The binder covers a stretch of β-sheet and its adjoining loops on the bacterial bleomycin resistance protein, a surface where aromatic rings lie among histidines and acidic side chains. All structures and binding outcomes here are computed predictions, with no experimental measurement behind them.

Target sequence: MFGGPIPILRSFDEARTKAFYIDFLGFEMVFEHLFEPGLPLYFGVRRGECQLHVSEHYGDGSPGAAVRIPVDDVVAYAAALRAHHHGNARPGIPGSTPWGTREITITDPSGNRLTFYSTDPERQDDTDA

Starting minibinder, 69 residues: NEEEEIRKLLLAFYADPEFYGKKWPVYRDAIIEKDMKNASKKEMDEFIKELFKKQAEDFREYLKEKGLL

This is the structural model for those sequences.
Amino acid sequence: MFGGPIPILRSFDEARTKAFYIDFLGFEMVFEHLFEPGLPLYFGVRRGECQLHVSEHYGDGSPGAAVRIPVDDVVAYAAALRAHHHGNARPGIPGSTPWGTREITITDPSGNRLTFYSTDPERQDDTDA
Amino acid sequence: NEEEEIRKLLLAFYADPEFYGKKWPVYRDAIIEKDMKNASKKEMDEFIKELFKKQAEDFREYLKEKGLL
Repeated sequence: MFGGPIPILRSFDEARTKAFYIDFLGFEMVFEHLFEPGLPLYFGVRRGECQLHVSEHYGDGSPGAAVRIPVDDVVAYAAALRAHHHGNARPGIPGSTPWGTREITITDPSGNRLTFYSTDPERQDDTDA
Repeated sequence: NEEEEIRKLLLAFYADPEFYGKKWPVYRDAIIEKDMKNASKKEMDEFIKELFKKQAEDFREYLKEKGLL
């Protein structure tokens, strides 16, 4: 049995990235490696079993990464994000997919795309399609 | 001034791919190892403070290699 991955995502802006993951998305910071503002950042965040790292260090990550993150109830999560809004990010209602999920994609300040998804039990009952 | 000059040297140190860029993966792997062993946030903060002490030694070595110390 494999565990979940820990993506290392590229960052170009410490303050906007922290606000996005911690204040907006509701992740908890687990550690931070930052000597002082303006020097390269490396930090880790967690929510449930989802762990992400964010790096400004040379050689870490690539711009424009995409990750898919399973959540128990993406509709409830998206509603919470809309109610707890920061900045210009106003996620809509998660959309249904042909492969049996509901999902929404949110782009972080550095261009990384996070797709939050939940399985749709009622969609799975359409197995003859 | 002296404080501004030291900050410029720190920025150069952290941006140098041939010196600090080769050391960073070792520090990053140590951070990952500690995190994977379920260290608390307080334990991680303390561990990272210890890493900064080692990085200060690296900065001093960098300055010596550049003829600035």

The binder's helix 1 lies against the target loop from Phe35 to Pro40. Helix 2 runs from the loop bearing target His57 and Asp60 across the sheet, and helix 3 follows the target strand carrying Phe31 and His33. This design is the first incumbent, the running best on which each variant is built and against which it is judged.

## Phenylalanine at 24

W24F is probably a worse binder, by prediction. Binder Trp24, in helix 2, rests against target His33, Tyr42 and His57 and hydrogen-bonds to Asp60. Phenylalanine has a smaller ring and no donor, which may account for the loss, although the variant cannot be placed reliably on the target.

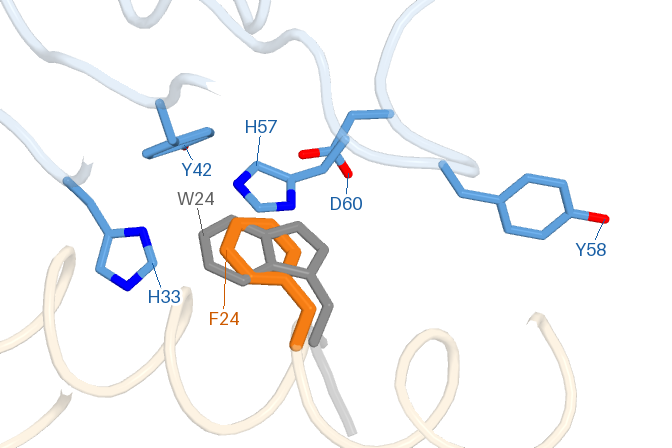
W24F beside target His33, Tyr42, His57 and Asp60, with the old side chain gray, the new one orange and target residues blue. Dashes in these pictures mark polar contacts in a single prediction; some don't hold up in repeat predictions, and the text doesn't count them.

## Proline at 28

R28P is predicted to destabilize binding. One turn along from Trp24, binder Arg28 leans on target Tyr42 and forms a salt bridge with Asp60. No dependable pose emerges, but proline removes the charge and probably distorts helix 2.

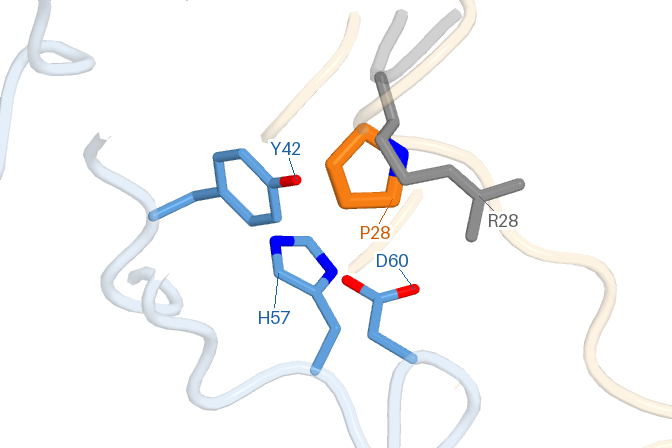
R28P with target Tyr42, His57 and Asp60.

## Tyrosine at 48

For I48Y, the prediction is reduced binding. Binder Ile48, in helix 3, sits against target Phe31 and His33. Tyrosine may be too large for that space, though the variant's placement is too uncertain to confirm a clash.

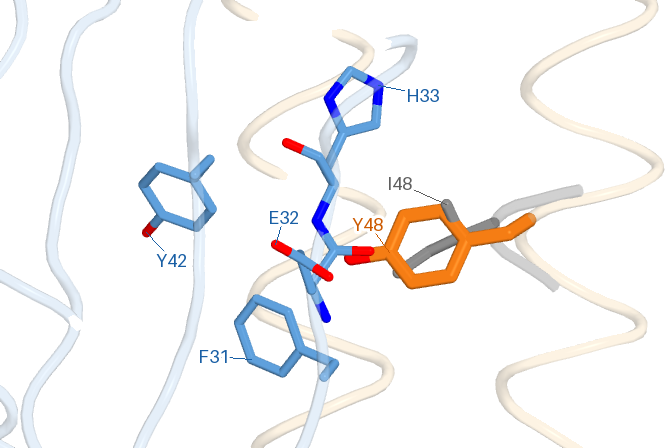
I48Y overlaid on the incumbent's pose, with target Phe31, Glu32, His33 and Tyr42.

## Histidine at 48

I48H is probably a neutral change. The new ring trades target Phe31 for Glu32, keeps His33 and hydrogen-bonds to it, while binder Leu51 also reaches target His33. Gains and losses seem to cancel, and Ile48 stays.

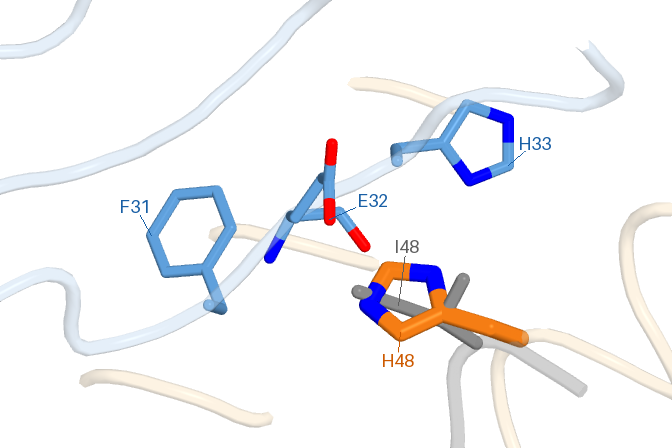
I48H with target Phe31, Glu32 and His33.

## Threonine at 48

I48T is computed to be neutral for binding. Threonine only grazes target Glu32 and His33, but binder Leu51 again meets that histidine and may compensate. The position appears to accept polarity more readily than tyrosine's bulk. The incumbent stands.

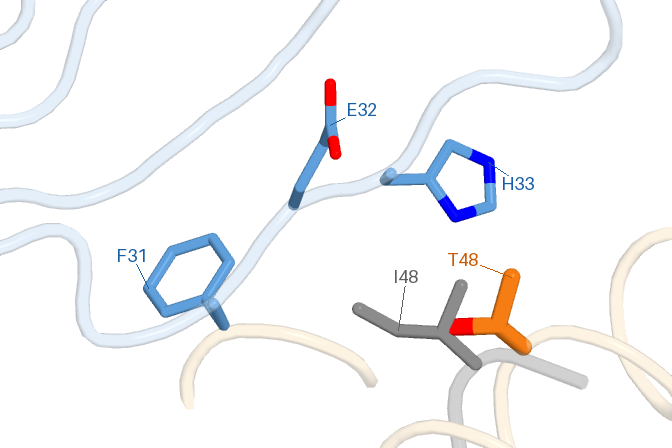
I48T beside target Phe31, Glu32 and His33.

## Edits at 7 and 41

R7F+K41Y is expected to reduce binding. In the incumbent, binder Arg7 pairs with target Glu36, and binder Lys41 brushes target Met29 and Val30. Losing positive charge near an acidic surface could hurt, but there is no trustworthy pose, and the edits cannot be judged separately.

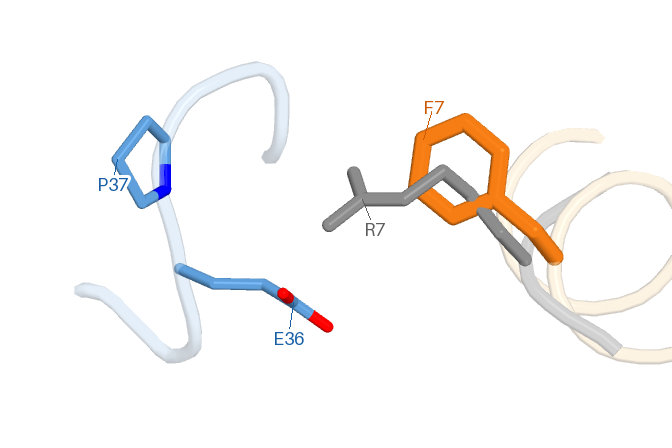
R7F overlaid on the incumbent's pose, with target Glu36 and Pro37.

## Edits at 24 and 28

W24Y+R28V is modelled as a probably weaker binder. Both original side chains engage target Tyr42 and Asp60. Valine cannot form the salt bridge, and tyrosine holds its donor in a different place from tryptophan's. Either could matter, and the bound arrangement is unresolved.

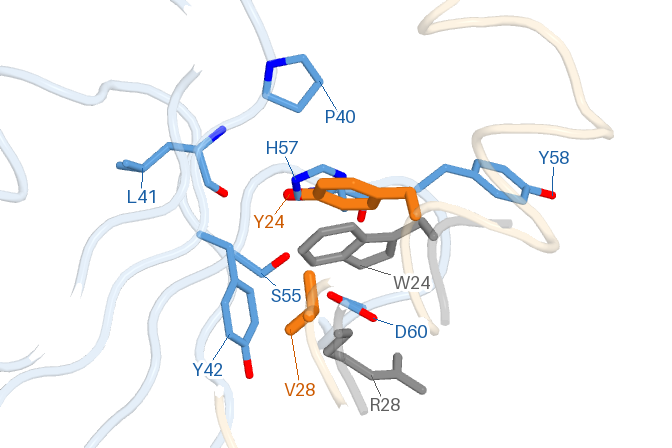
W24Y+R28V overlaid on the incumbent's pose, near target Tyr42, His57 and Asp60.

## Edits at 11 and 36

L11K+M36Q is predicted to be strongly stabilizing for binding. In helix 1, Lys11 only skims target Leu39, where leucine sat firmly. In helix 2, Gln36 settles against target Ile6, which methionine hardly reached. Binder Leu10 also gains target Glu36, binder Tyr14 gains target Phe35, and binder Tyr20 replaces Pro17 against target Tyr58.

Polar side chains may suit these margins of the interface and let the helices seat better, though neither edit can take the credit alone. Both are carried forward in the new incumbent.

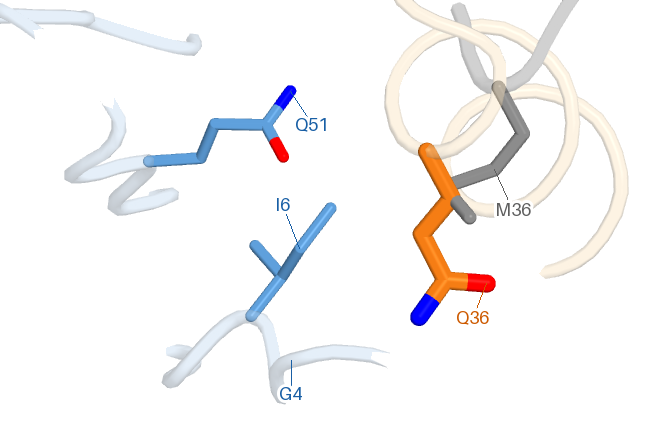
M36Q with target Gly4, Ile6 and Gln51.

## Asparagine at 24

For W24N, the prediction is sharply reduced binding, and no reliable pose is found. Asparagine can donate a hydrogen bond, but is probably too short to reach target Asp60 while covering His33, Tyr42 and His57. Taken with W24F, this suggests that the site favors a broad ring and a donor together.

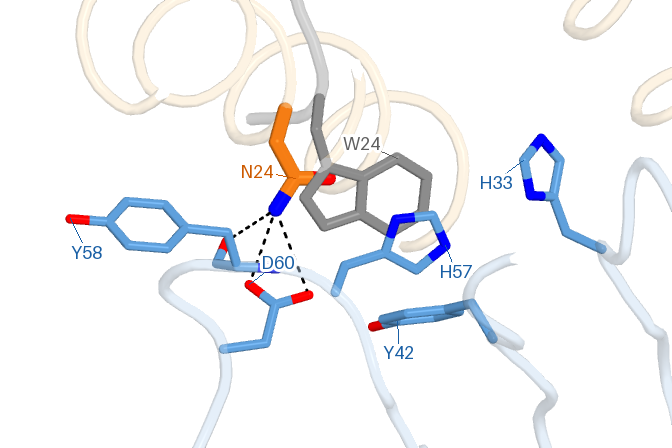
W24N with target His33, Tyr42, His57 and Asp60.

## Glutamine at 10

L10Q is probably a much worse binder, as computed. Binder Leu10 lies against target Phe35 and Glu36, and glutamine keeps only Phe35. Binder Tyr20 and Gln55 also lose target Tyr58 and Phe35, respectively. An amide is presumably a poorer partner than leucine for the phenyl ring.

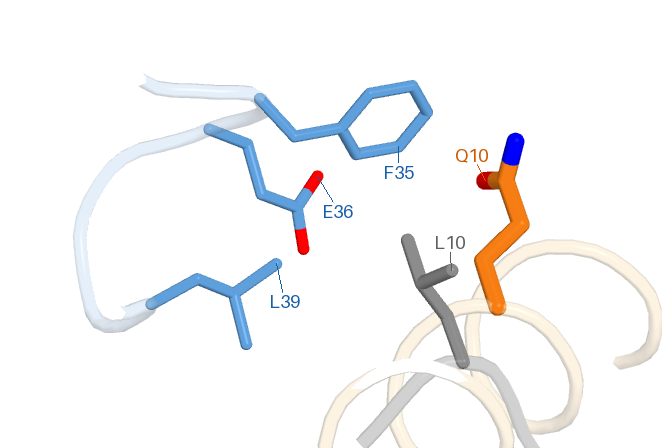
L10Q with target Phe35, Glu36 and Leu39.

## Glycine at 14

Y14G is predicted to be strongly destabilizing for binding. Binder Tyr14 spreads over target Phe35, Leu39 and Pro40, whereas glycine makes no lasting contact and may loosen helix 1. Binder Leu10 loses target Glu36, and binder Tyr20 loses target Tyr58. A new salt bridge from binder Lys11 to target Glu36 evidently cannot compensate.

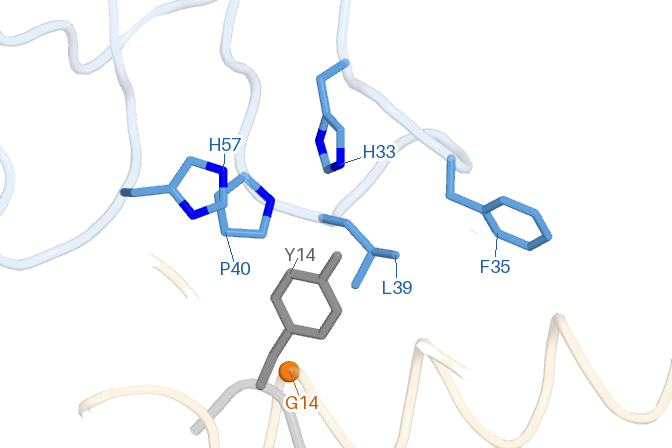
Y14G near target Phe35, Leu39 and Pro40.

## Aspartate at 41

K41D is expected to reduce binding greatly. In this incumbent, Lys41 of helix 3 rests on target Val30, which aspartate scarcely reaches. Distant binder residues Leu10, Tyr14 and Tyr20 lose contacts too. The shorter side chain may be responsible, along with repulsion from nearby target Glu28.

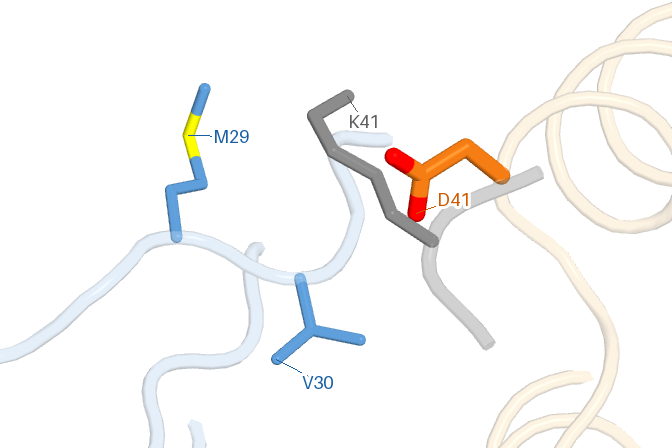
K41D with target Met29 and Val30.

## Glutamine at 45

D45Q is probably neutral. Either side chain at this helix 3 position only brushes target Val30. Binder Lys41 gains a salt bridge to target Glu28, while binder Tyr14, Tyr20 and Asp35 lose target Phe35, His57 and Phe31, respectively. The exchange appears even, and Asp45 stays.

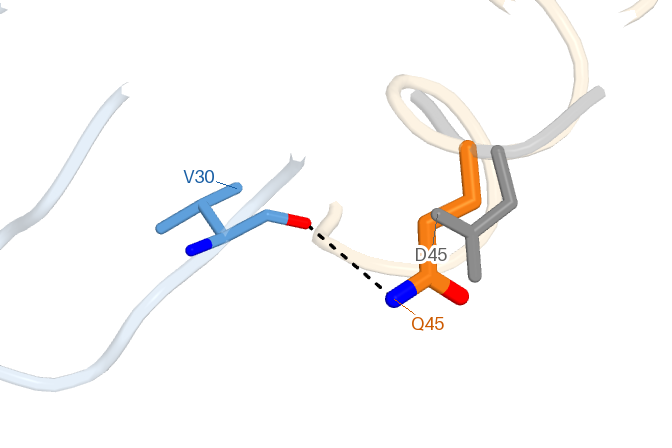
D45Q beside target Val30.

## Edits at 14 and 52

Y14M+F52Y is computed to destabilize binding. Binder Met14 keeps target Leu39 but gives up Phe35 and Pro40. In helix 3, Tyr52 retains phenylalanine's contacts with target His33, Leu34 and Phe35 and adds a hydrogen bond to the Leu34 backbone. Given Y14G, the missing ring at 14 is a plausible cause, though this pair does not isolate it.

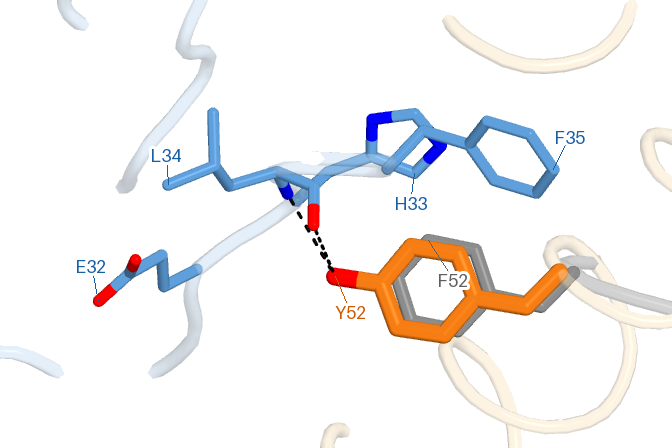
F52Y with target Glu32, His33, Leu34 and Phe35.

## Lysine at 21

For G21K, the prediction is enhanced binding. Neither residue makes a persistent target contact, and binder Arg7, Tyr14 and Tyr20 lose target Glu36, Phe35 and His57, respectively, so the contacts do not explain the gain. Replacing glycine may steady helix 2, or the charge may complement the acidic target. Lys21 joins Lys11 and Gln36 in the new incumbent.

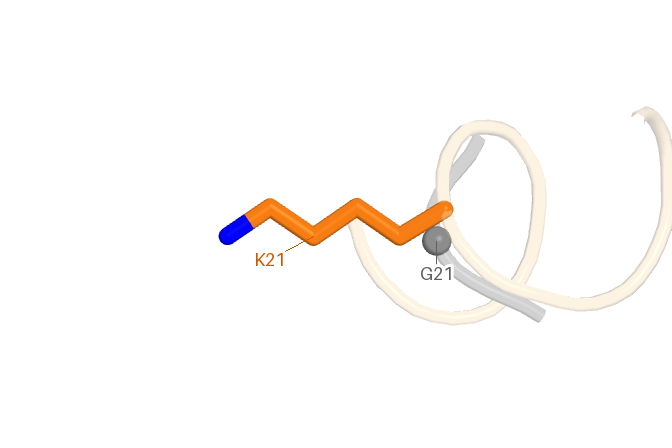
G21K, with no target residue close enough to draw.

## Edits at 44 and 52

M44Y+F52E is probably a far worse binder, by prediction. Binder Met44, in helix 3, lies on target Val30 and Phe31, whereas tyrosine merely grazes Phe31 and Glu32. Binder Glu52 keeps target Phe35 but loses His33 and Leu34. Contacts shift elsewhere too, with binder Trp24 leaving target His33. A rigid ring at 44 and a charge in the nonpolar site at 52 could each contribute.

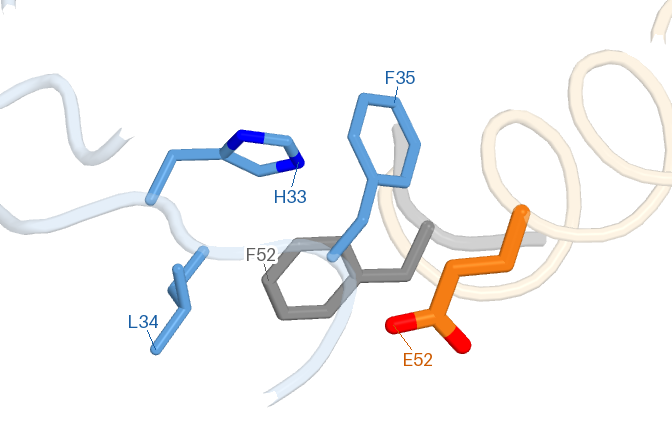
F52E with target His33, Leu34 and Phe35.

## Asparagine at 45

D45N is predicted to be neutral for binding. Like aspartate, asparagine only skims target Val30 and Phe31. As with D45Q, removing the charge seems to free binder Lys41 to pair with target Glu28, without net benefit. The edit is not kept.

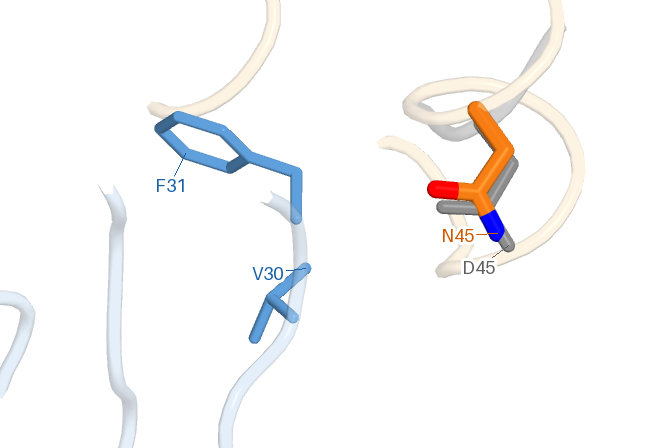
D45N with target Val30 and Phe31.

## What the target favors

The best design is L11K+M36Q+G21K, which has a confidently modelled interface and is predicted to bind far better than the start.

Final sequence: NEEEEIRKLLKAFYADPEFYKKKWPVYRDAIIEKDQKNASKKEMDEFIKELFKKQAEDFREYLKEKGLL

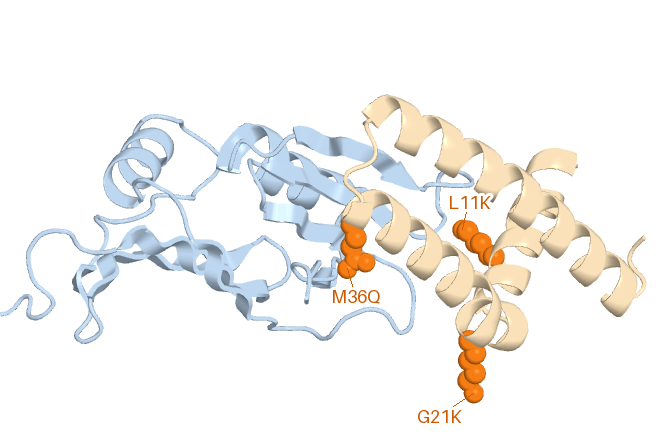
The final complex, with the target pale blue, the binder pale orange and the side chains that differ from the start as orange spheres.

The predictions favor a nonpolar Leu10 and an aromatic Tyr14 on the binder, facing the target loop around Phe35 and Leu39. In helix 2, they favor Trp24 and Arg28, which both cover target Tyr42 and offer polar partners to Asp60. Further along, binder Ile31 and Ile32 lie on the sheet, and binder Asp35 engages target Arg46, Gln51 and His53, although these binder positions were never varied.

In helix 3, the predictions favor a long, positive side chain at 41 and keeping Met44 and Phe52, though those two were changed only in paired edits. Binder position 48 tolerates histidine or threonine, and 45 accepts either amide. The predicted gains come from the margins, with Lys11 and Gln36 together and Lys21 in place of a helical glycine. They argue against shrinking the rings at binder positions 14 or 24, making 10 polar, or placing proline at 28, an acid at 41 or a ring as large as tyrosine at 48.